# Fitting a Helical Minibinder to an Arc Family Protein

How do you cover a greasy surface that has charges scattered along it? That is the problem posed by this site on an Arc family DNA-binding protein from Enterobacteriaceae. Its helices carry leucines and isoleucines beside acidic and basic side chains, which are costly to take out of water without a partner.

Here is the target: MARSDPVFNLRMPQEMKDQLTERAKSNGRSINAEILVILANAMLSEGGDDEWLSSLMRVIDKTEPDNEEDREKFALAISEAIKEITRRIGKENIRLQAISDAQIKLSKKPT

And here is the starting binder, with 70 residues and two helices: NELERIIRIVLKKLEELEEAVDKRLEKLEKSEKKDSDFQKKLLKSIKSRLKSDKQFLQFVMRKVIKILDQ

Predicted complex (target, then binder):
């Protein structure tokens, strides 16, 4: 991390700034450092979340439902995959709403 | 049958969210370019994760259909 790194100005909803400020305080970091950690973890976490789904997909792919126990394992794996994807979609919807709310506040200049 | 129906419902919700993200990106590209670059990056990140989740769900659907046809 060099002092010549590019600077980007970010505007955000007050609630998001408050949450980031409190999280940064709890972690003993500046708000800028906290944001960078969150972004880095998001970029690196493809292994964690994706590994869980990849493991689940491996079970689904390799299960031969020839008996009742294997059929139950297959159904449970499918159900868990659907639940996780639904949870991820919910998270993305929340993120999209946060971006949209920030956009609305930026467009509402003082009159 | 029931699993297939549920998967189709989730796929539809996912596609609707992809469309909402695309509309947002289009608005930002038509507006001010300087202040929107970070927001575009966040939206593109959302789109990338939605695409990955869509591919996983489509794989699950193909597997369900294959097993049910046997």

All structures and effects on binding come from computer modelling, with nothing measured at the bench. We compare each mutant with the parent, meaning the best design so far. Mutations are always in the binder, and target residues are identified as such.

## 1. Arg24Gln

We begin on the first helix, where Arg24 rests against target Ser100 and hydrogen-bonds to it. Glutamine here is computed to be strongly unfavorable. The mutant cannot be placed reliably on the target, so we have no new contacts to explain the result.

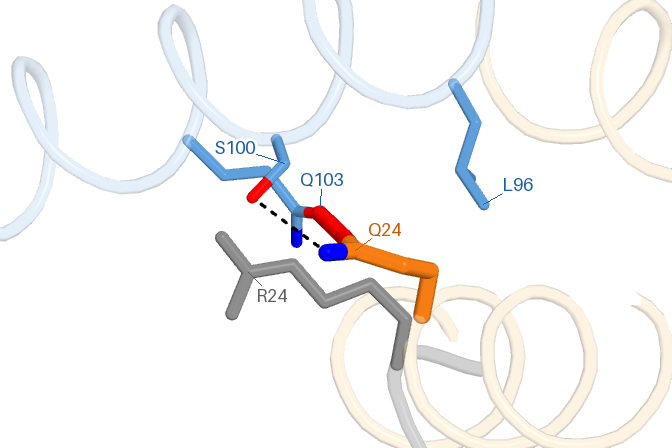
Arg24Gln near target Leu96, Ser100 and Gln103, with the old side chain gray, the new one orange and target residues blue. In every panel, a dashed line is a polar contact in that particular model; the description keeps to bonds found in a majority of the models.

## 2. Leu68Phe

Near the end of the second helix, Leu68 has no lasting contact with the target. The change to phenylalanine is computed to be strongly favorable, and this mutant becomes the parent. The ring lies against target Arg71 and Phe74, probably because it can reach a surface that leucine cannot.

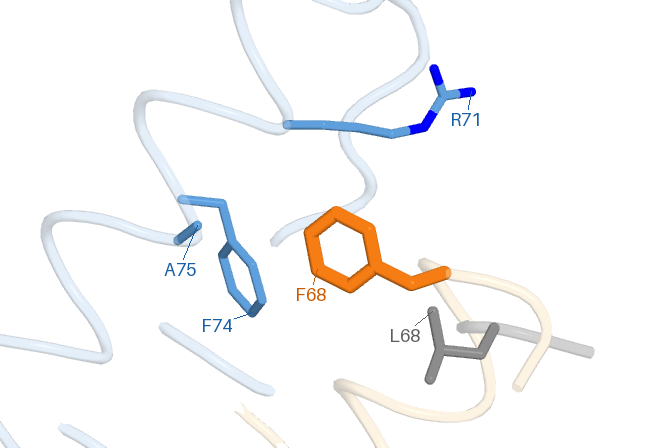
Leu68Phe with target Arg71, Phe74 and Ala75.

## 3. Ile6Met, Asp35Glu, Phe56Asn and Lys66Arg

Ile6 grazes target Ile82, while Asp35 and Lys66 have no regular partners. Phe56 covers a broad patch including target Leu53, Met57 and Ile85. Together, the mutations are computed to be favorable, and all four pass into the parent.

Met6 now settles against target Ile82, and Arg66 forms a salt bridge with target Glu64. Glu35 stays free, and Asn56 keeps only target Met57. The gains may outweigh the lost aromatic packing, but we cannot credit any one mutation.

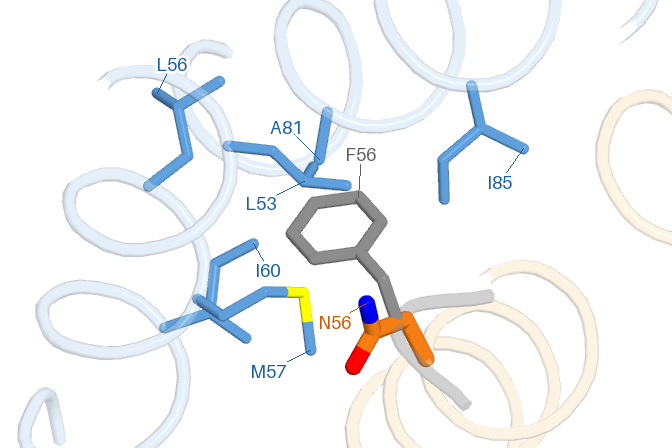
Phe56Asn with target Leu53, Met57, Ile60 and Ile85.

## 4. Ala20Arg

Ala20 just reaches target Leu96. With arginine in its place, predicted binding is essentially unchanged, and we keep the parent. Arg20 does lie against target Leu96 and hydrogen-bond to target Asn93, but ordering a flexible side chain may cost what those contacts earn.

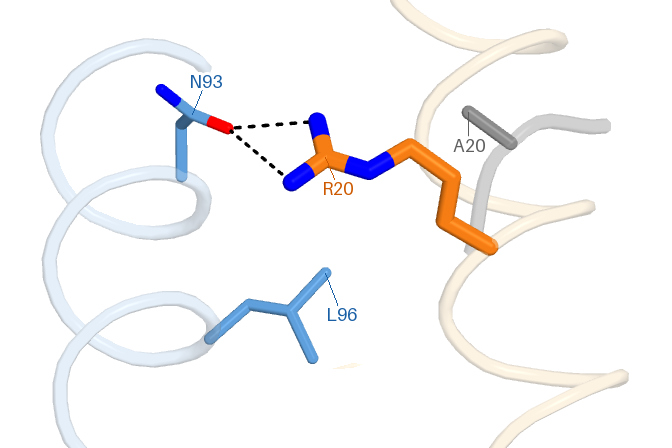
Ala20Arg beside target Asn93 and Leu96.

## 5. Leu42Tyr

Leu42 sits against target Ile99. Tyrosine is computed to be neutral, so leucine stays. Tyr42 retains that contact and adds packing and a backbone hydrogen bond with target Arg95. Meanwhile binder Leu43 loses target Ile99, which may cancel the gain.

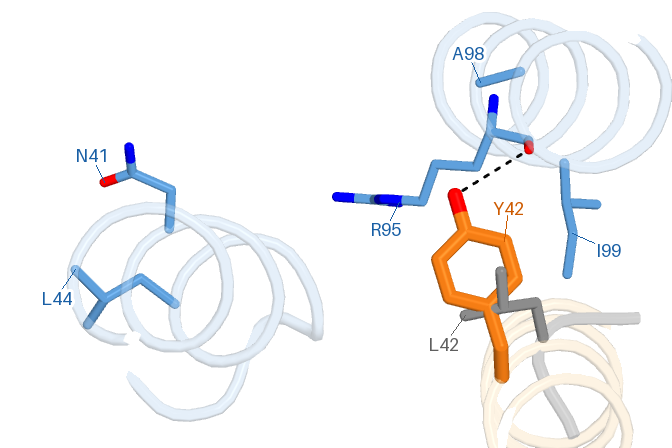
Leu42Tyr near target Arg95, Ala98 and Ile99.

## 6. Leu14Met, Arg24Glu, Leu43Lys and Phe68Tyr

Leu14 touches target Ile89, Leu43 and more faintly Arg24 meet target Ile99, and Phe68 covers target Arg71, Phe74 and Ala75. This combination is computed to be highly unfavorable.

The binder adopts a different pose, with Glu24 against target Met57, Lys43 paired with target Asp61, and Tyr68 lacking a stable partner. Putting a charge on a nonpolar face could contribute, though the mutations are not separated.

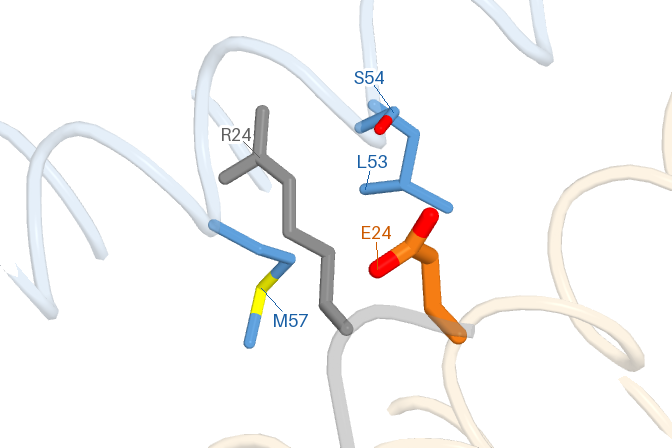
Arg24Glu with target Leu53, Ser54 and Met57, the old binder superimposed on the new pose.

## 7. Met6Leu, Ile46Tyr, Leu57Met and Lys63Asp

Met6 and Leu57 contact target Ile82 and Ile85, respectively, and Ile46 meets target Glu92, Arg95 and Leu96. Lys63 pairs with target Glu64 and hydrogen-bonds to nearby backbone. The mutant is computed to be strongly unfavorable, and no dependable pose emerges. One plausible cause is repulsion between Asp63 and target Asp61 and Glu64.

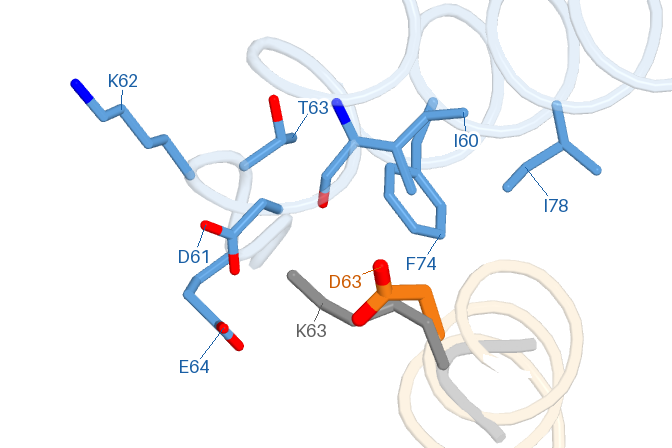
Lys63Asp laid onto the parent's pose, near target Ile60, Asp61, Thr63 and Glu64.

## 8. Lys34Leu, Arg49Leu, Leu50Gln and Phe59Ile

Arg49 makes a salt bridge with target Glu92, which Leu50 also touches. Phe59 lies over target Met57 and Asp61, while Lys34 has no consistent contact. Changing all four is computed to be very unfavorable.

The pose shifts, Leu49 and Gln50 only skim target Glu92, and Ile59 keeps just target Met57. Binder Asp53 also ends up near target Glu92, so an attraction may have been traded for a repulsion.

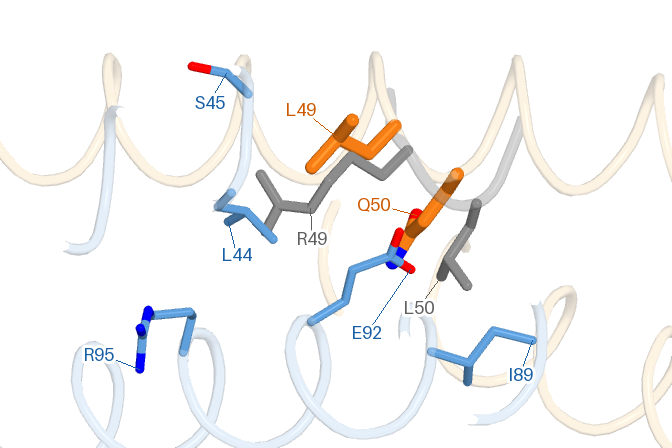
Arg49Leu and Leu50Gln near target Ile89, Glu92 and Arg95.

## 9. Lys63His

Lys63 hydrogen-bonds to the backbone of target Ile60, Asp61 and Thr63, pairs with target Glu64 and leans on target Phe74. Histidine is computed to be strongly unfavorable. The binder shifts, leaving His63 simply resting on target Ile60. A shorter, mostly uncharged side chain probably cannot replace lysine's ammonium group among those oxygens.

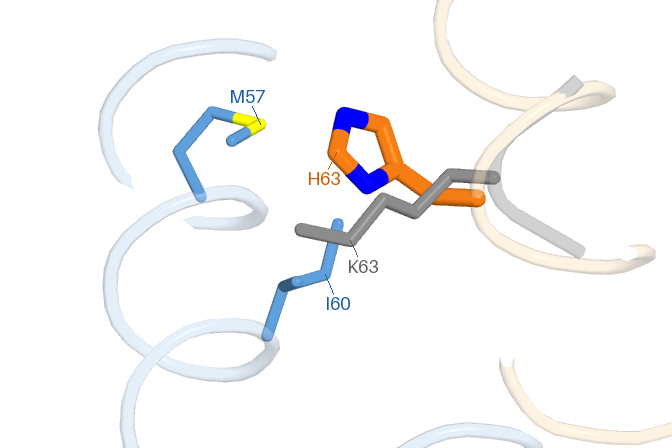
Lys63His with target Met57 and Ile60, the old binder superimposed on the new pose.

## 10. Leu14Val, Phe59Met, Val60Leu and Ile67Val

Leu14 meets target Ile89, Phe59 and Val60 share target Met57, and Ile67 touches target Pro65 and Phe74. The computed effect is negligible, and the parent stands. All those contacts survive, although Leu60 trades target Ile78 for target Ile60 and Ala81. As a group, these positions seem to tolerate other nonpolar shapes.

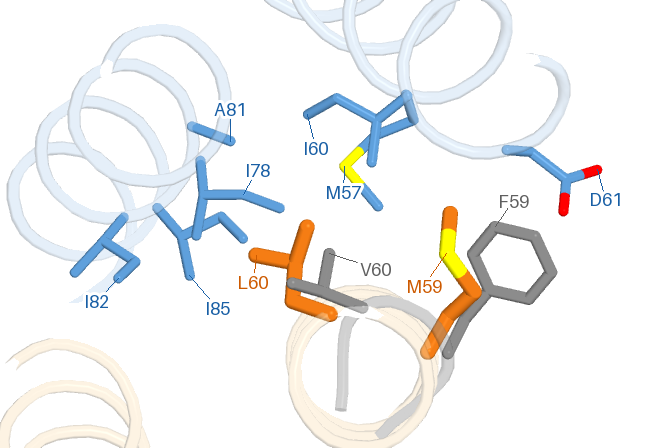
Val60Leu and Phe59Met with target Met57, Ile60, Asp61, Ile78 and Ala81.

## 11. Leu17Ala

Leu17 lies across target Glu92 and Asn93. Trimming it to alanine is computed to make little difference, and the mutation is not kept. Ala17 only brushes target Asn93 and Leu96. Perhaps leucine gains little from such polar neighbors, or new contacts with target Ile60 elsewhere compensate.

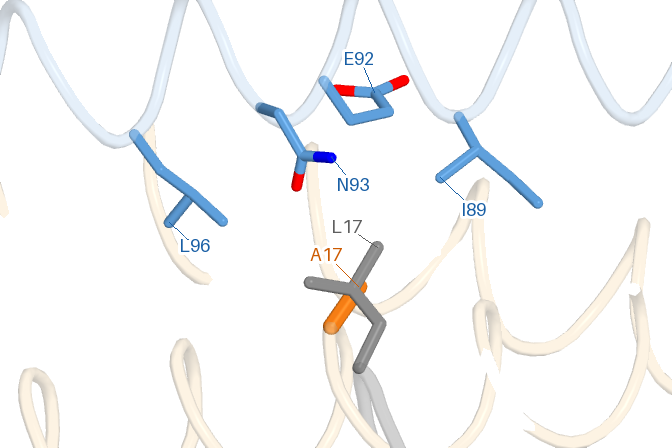
Leu17Ala near target Glu92, Asn93 and Leu96.

## 12. Met6Phe, Val21Met, Gln39Phe and Ile46His

Met6 contacts target Ile82, Gln39 meets target Ile99 and Ile104, and both Val21 and Ile46 touch target Leu96. This set is computed to be strongly unfavorable.

His46 gains a hydrogen bond to target Glu92 but leaves target Leu96, and binder Leu3 and Phe68 both lose target Ala75. The bulkier side chains may disturb how the helices sit, though no single cause is isolated.

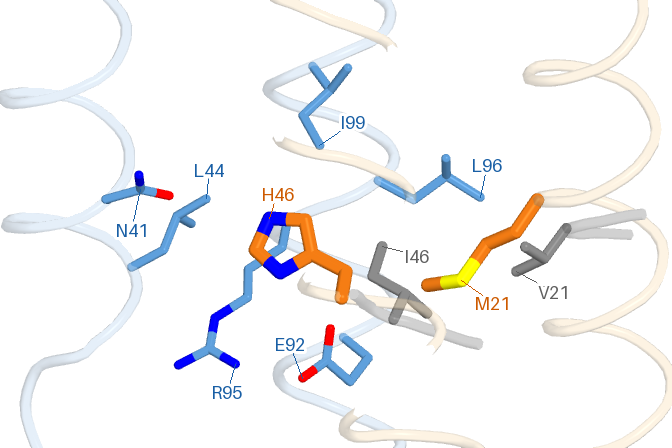
Ile46His and Val21Met with target Glu92, Arg95 and Leu96.

## 13. Ile7Val, Leu17Lys, Arg49Leu and Leu50Ile

Ile7 touches target Ile82, while Leu17, Arg49 and Leu50 gather around target Glu92. The result is computed to be highly unfavorable. Lys17 finds a hydrogen bond to target Asn93, but Leu49 and Ile50 scarcely reach target Glu92. Losing the salt bridge and its surrounding packing is a likely contributor.

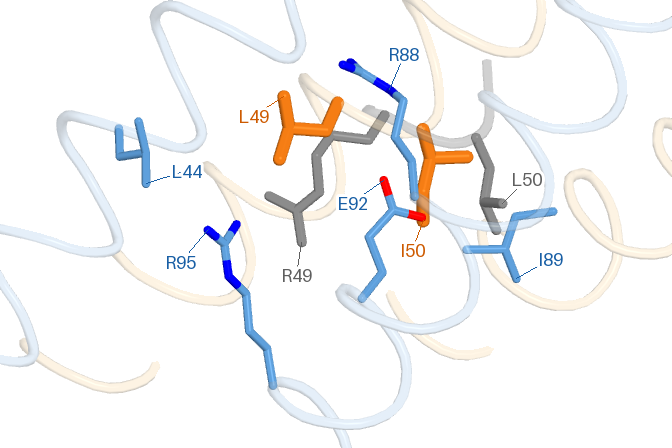
Arg49Leu and Leu50Ile near target Arg88, Glu92 and Arg95.

## 14. Lys63Met

Lys63 offers its charged tip to target Glu64 and nearby backbone while resting on target Phe74. Methionine, similar in length but uncharged, is computed to be unfavorable.

Met63 touches target Ile60 and Phe74, but the polar interactions disappear, as does the bridge from binder Arg66 to target Glu64. Packing apparently does only part of lysine's job.

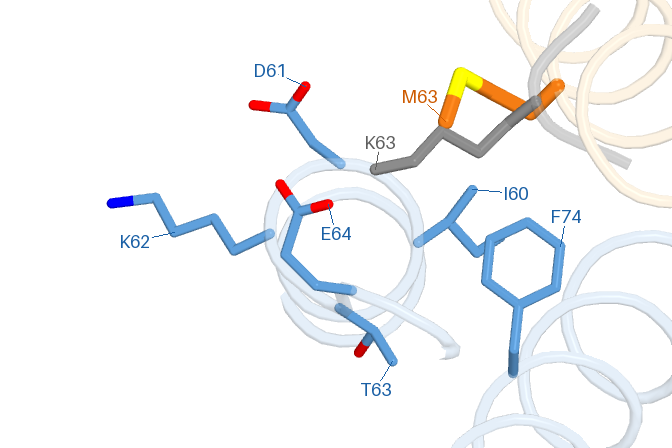
Lys63Met with target Ile60, Asp61, Glu64 and Phe74.

## 15. Arg24Gln

In the present parent, Arg24 merely grazes target Ile99. Glutamine is computed to be neutral this time, and arginine stays. Gln24 lightly touches target Ser100 and Gln103.

Why the difference from the first mutant? There, Arg24 has a hydrogen bond to target Ser100, whereas here it presumably has little to lose.

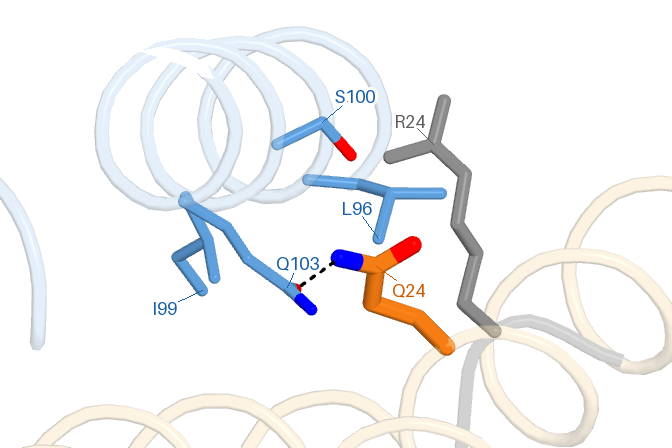
Arg24Gln near target Ile99, Ser100 and Gln103.

## 16. Val21Met, Gln39Val, Arg49Gln and Arg66Lys

Val21 touches target Leu96, and Gln39 meets target Ile99 and Ile104. Arg49 and Arg66 pair with target Glu92 and Glu64, respectively. Replacing them together is computed to be very unfavorable.

Both salt bridges vanish, Met21 hardly reaches target Leu96, and Val39 moves to target Gln103. The lost charge pairs offer a reasonable explanation, but looser packing could also matter.

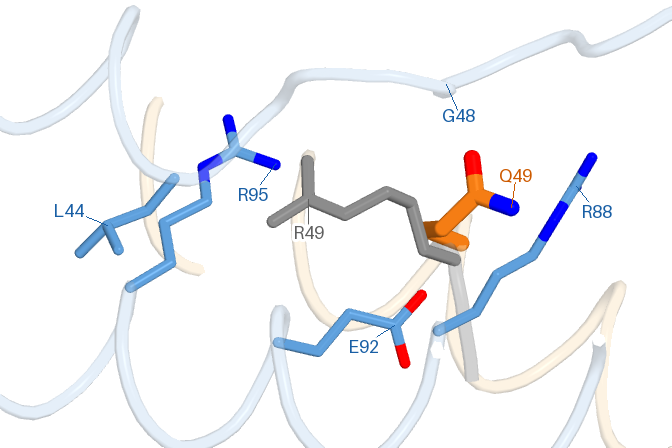
Arg49Gln with target Arg88, Glu92 and Arg95.

## 17. Leu14Val, Leu28Ala, Asn56Phe and Val60Leu

Leu14 contacts target Ile89, Leu28 skims target Asp101, and Asn56 and Val60 share target Met57. This mutant is computed to be unfavorable, even though Phe56 regains target Leu53 and Ile85, and Leu60 reaches target Ile60 and Ala81. The contacts do not readily explain the decline.

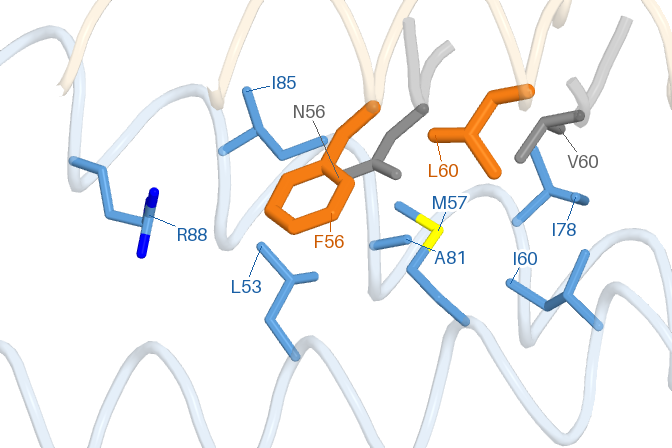
Val60Leu and Asn56Phe with target Leu53, Met57, Ile60, Ala81 and Ile85.

## 18. Gln39Glu

Gln39 rests on target Ile99 and Ile104. Predicted binding holds level with glutamate, so the parent remains. Glu39 keeps only target Ile99, and its charge can probably stay in water at this end of the interface.

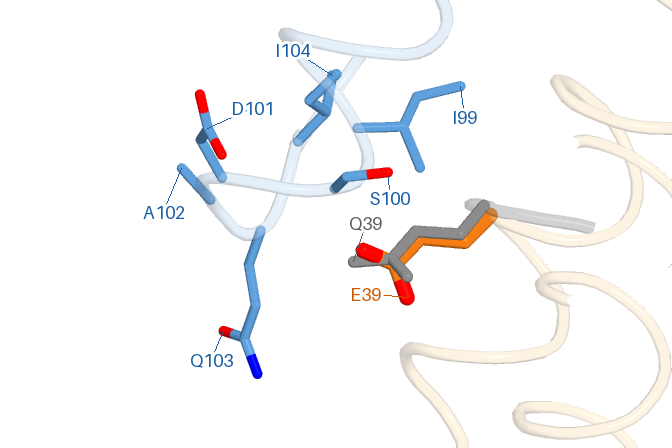
Gln39Glu near target Ile99, Asp101 and Ile104.

## 19. Leu42Ile

Leu42 contacts target Ile99. Its isomer isoleucine is computed to be about equivalent and is not adopted. Ile42 holds that contact and adds target Met43, while binder Ile46 loses target Leu96. These small changes may simply balance.

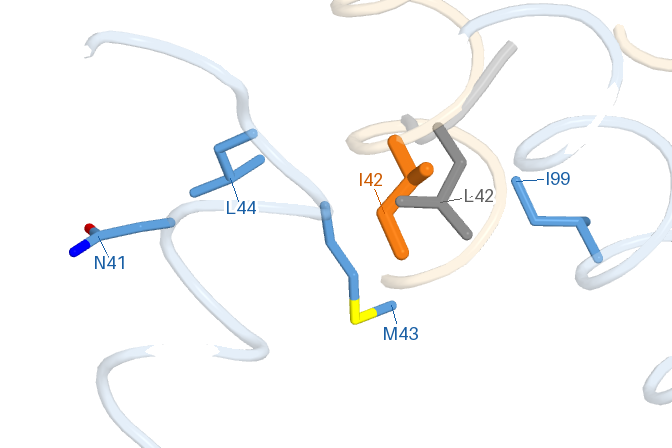
Leu42Ile with target Met43 and Ile99.

## What this target wants from a binder

The best design overall is mutant 3: NELERMIRIVLKKLEELEEAVDKRLEKLEKSEKKESDFQKKLLKSIKSRLKSDKQNLQFVMRKVIRIFDQ

It carries Leu68Phe together with Ile6Met, Asp35Glu, Phe56Asn and Lys66Arg. Its predicted binding is far better than that of the starting design, and its interface is modelled with confidence.

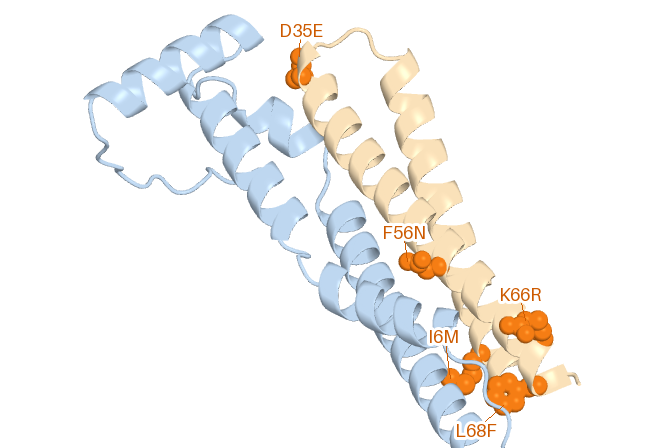
The final complex, with the target pale blue, the binder pale orange and side chains that differ from the start as orange spheres.

The predictions favor a long nonpolar face. Binder Leu3, Met6, Ile7, Leu14, Leu57, Val60 and Val64 cover the target's isoleucines from Ile78 to Ile89, and binder Val21, Leu42, Leu43 and Ile46 continue over target Leu96 and Ile99. Phenylalanine at binder position 68, against target Arg71, Phe74 and Ala75, is the one gain we can assign to a single mutation.

They also favor well-placed positive charge. The clearest case is Lys63, facing target Glu64 and the adjoining backbone, where both histidine and methionine fall short. Arg49 opposite target Glu92 and Arg66 opposite target Glu64 look worth keeping too, although that evidence comes from combined mutations.

There appears to be latitude at binder positions 17, 20, 39 and 42, and for conservative nonpolar swaps made together at 14, 59, 60 and 67. Extra contacts alone do not guarantee better predicted binding. What the predictions discourage is removing the positive partners of the target's acids and, more tentatively, placing charged or bulky polar side chains within the nonpolar face.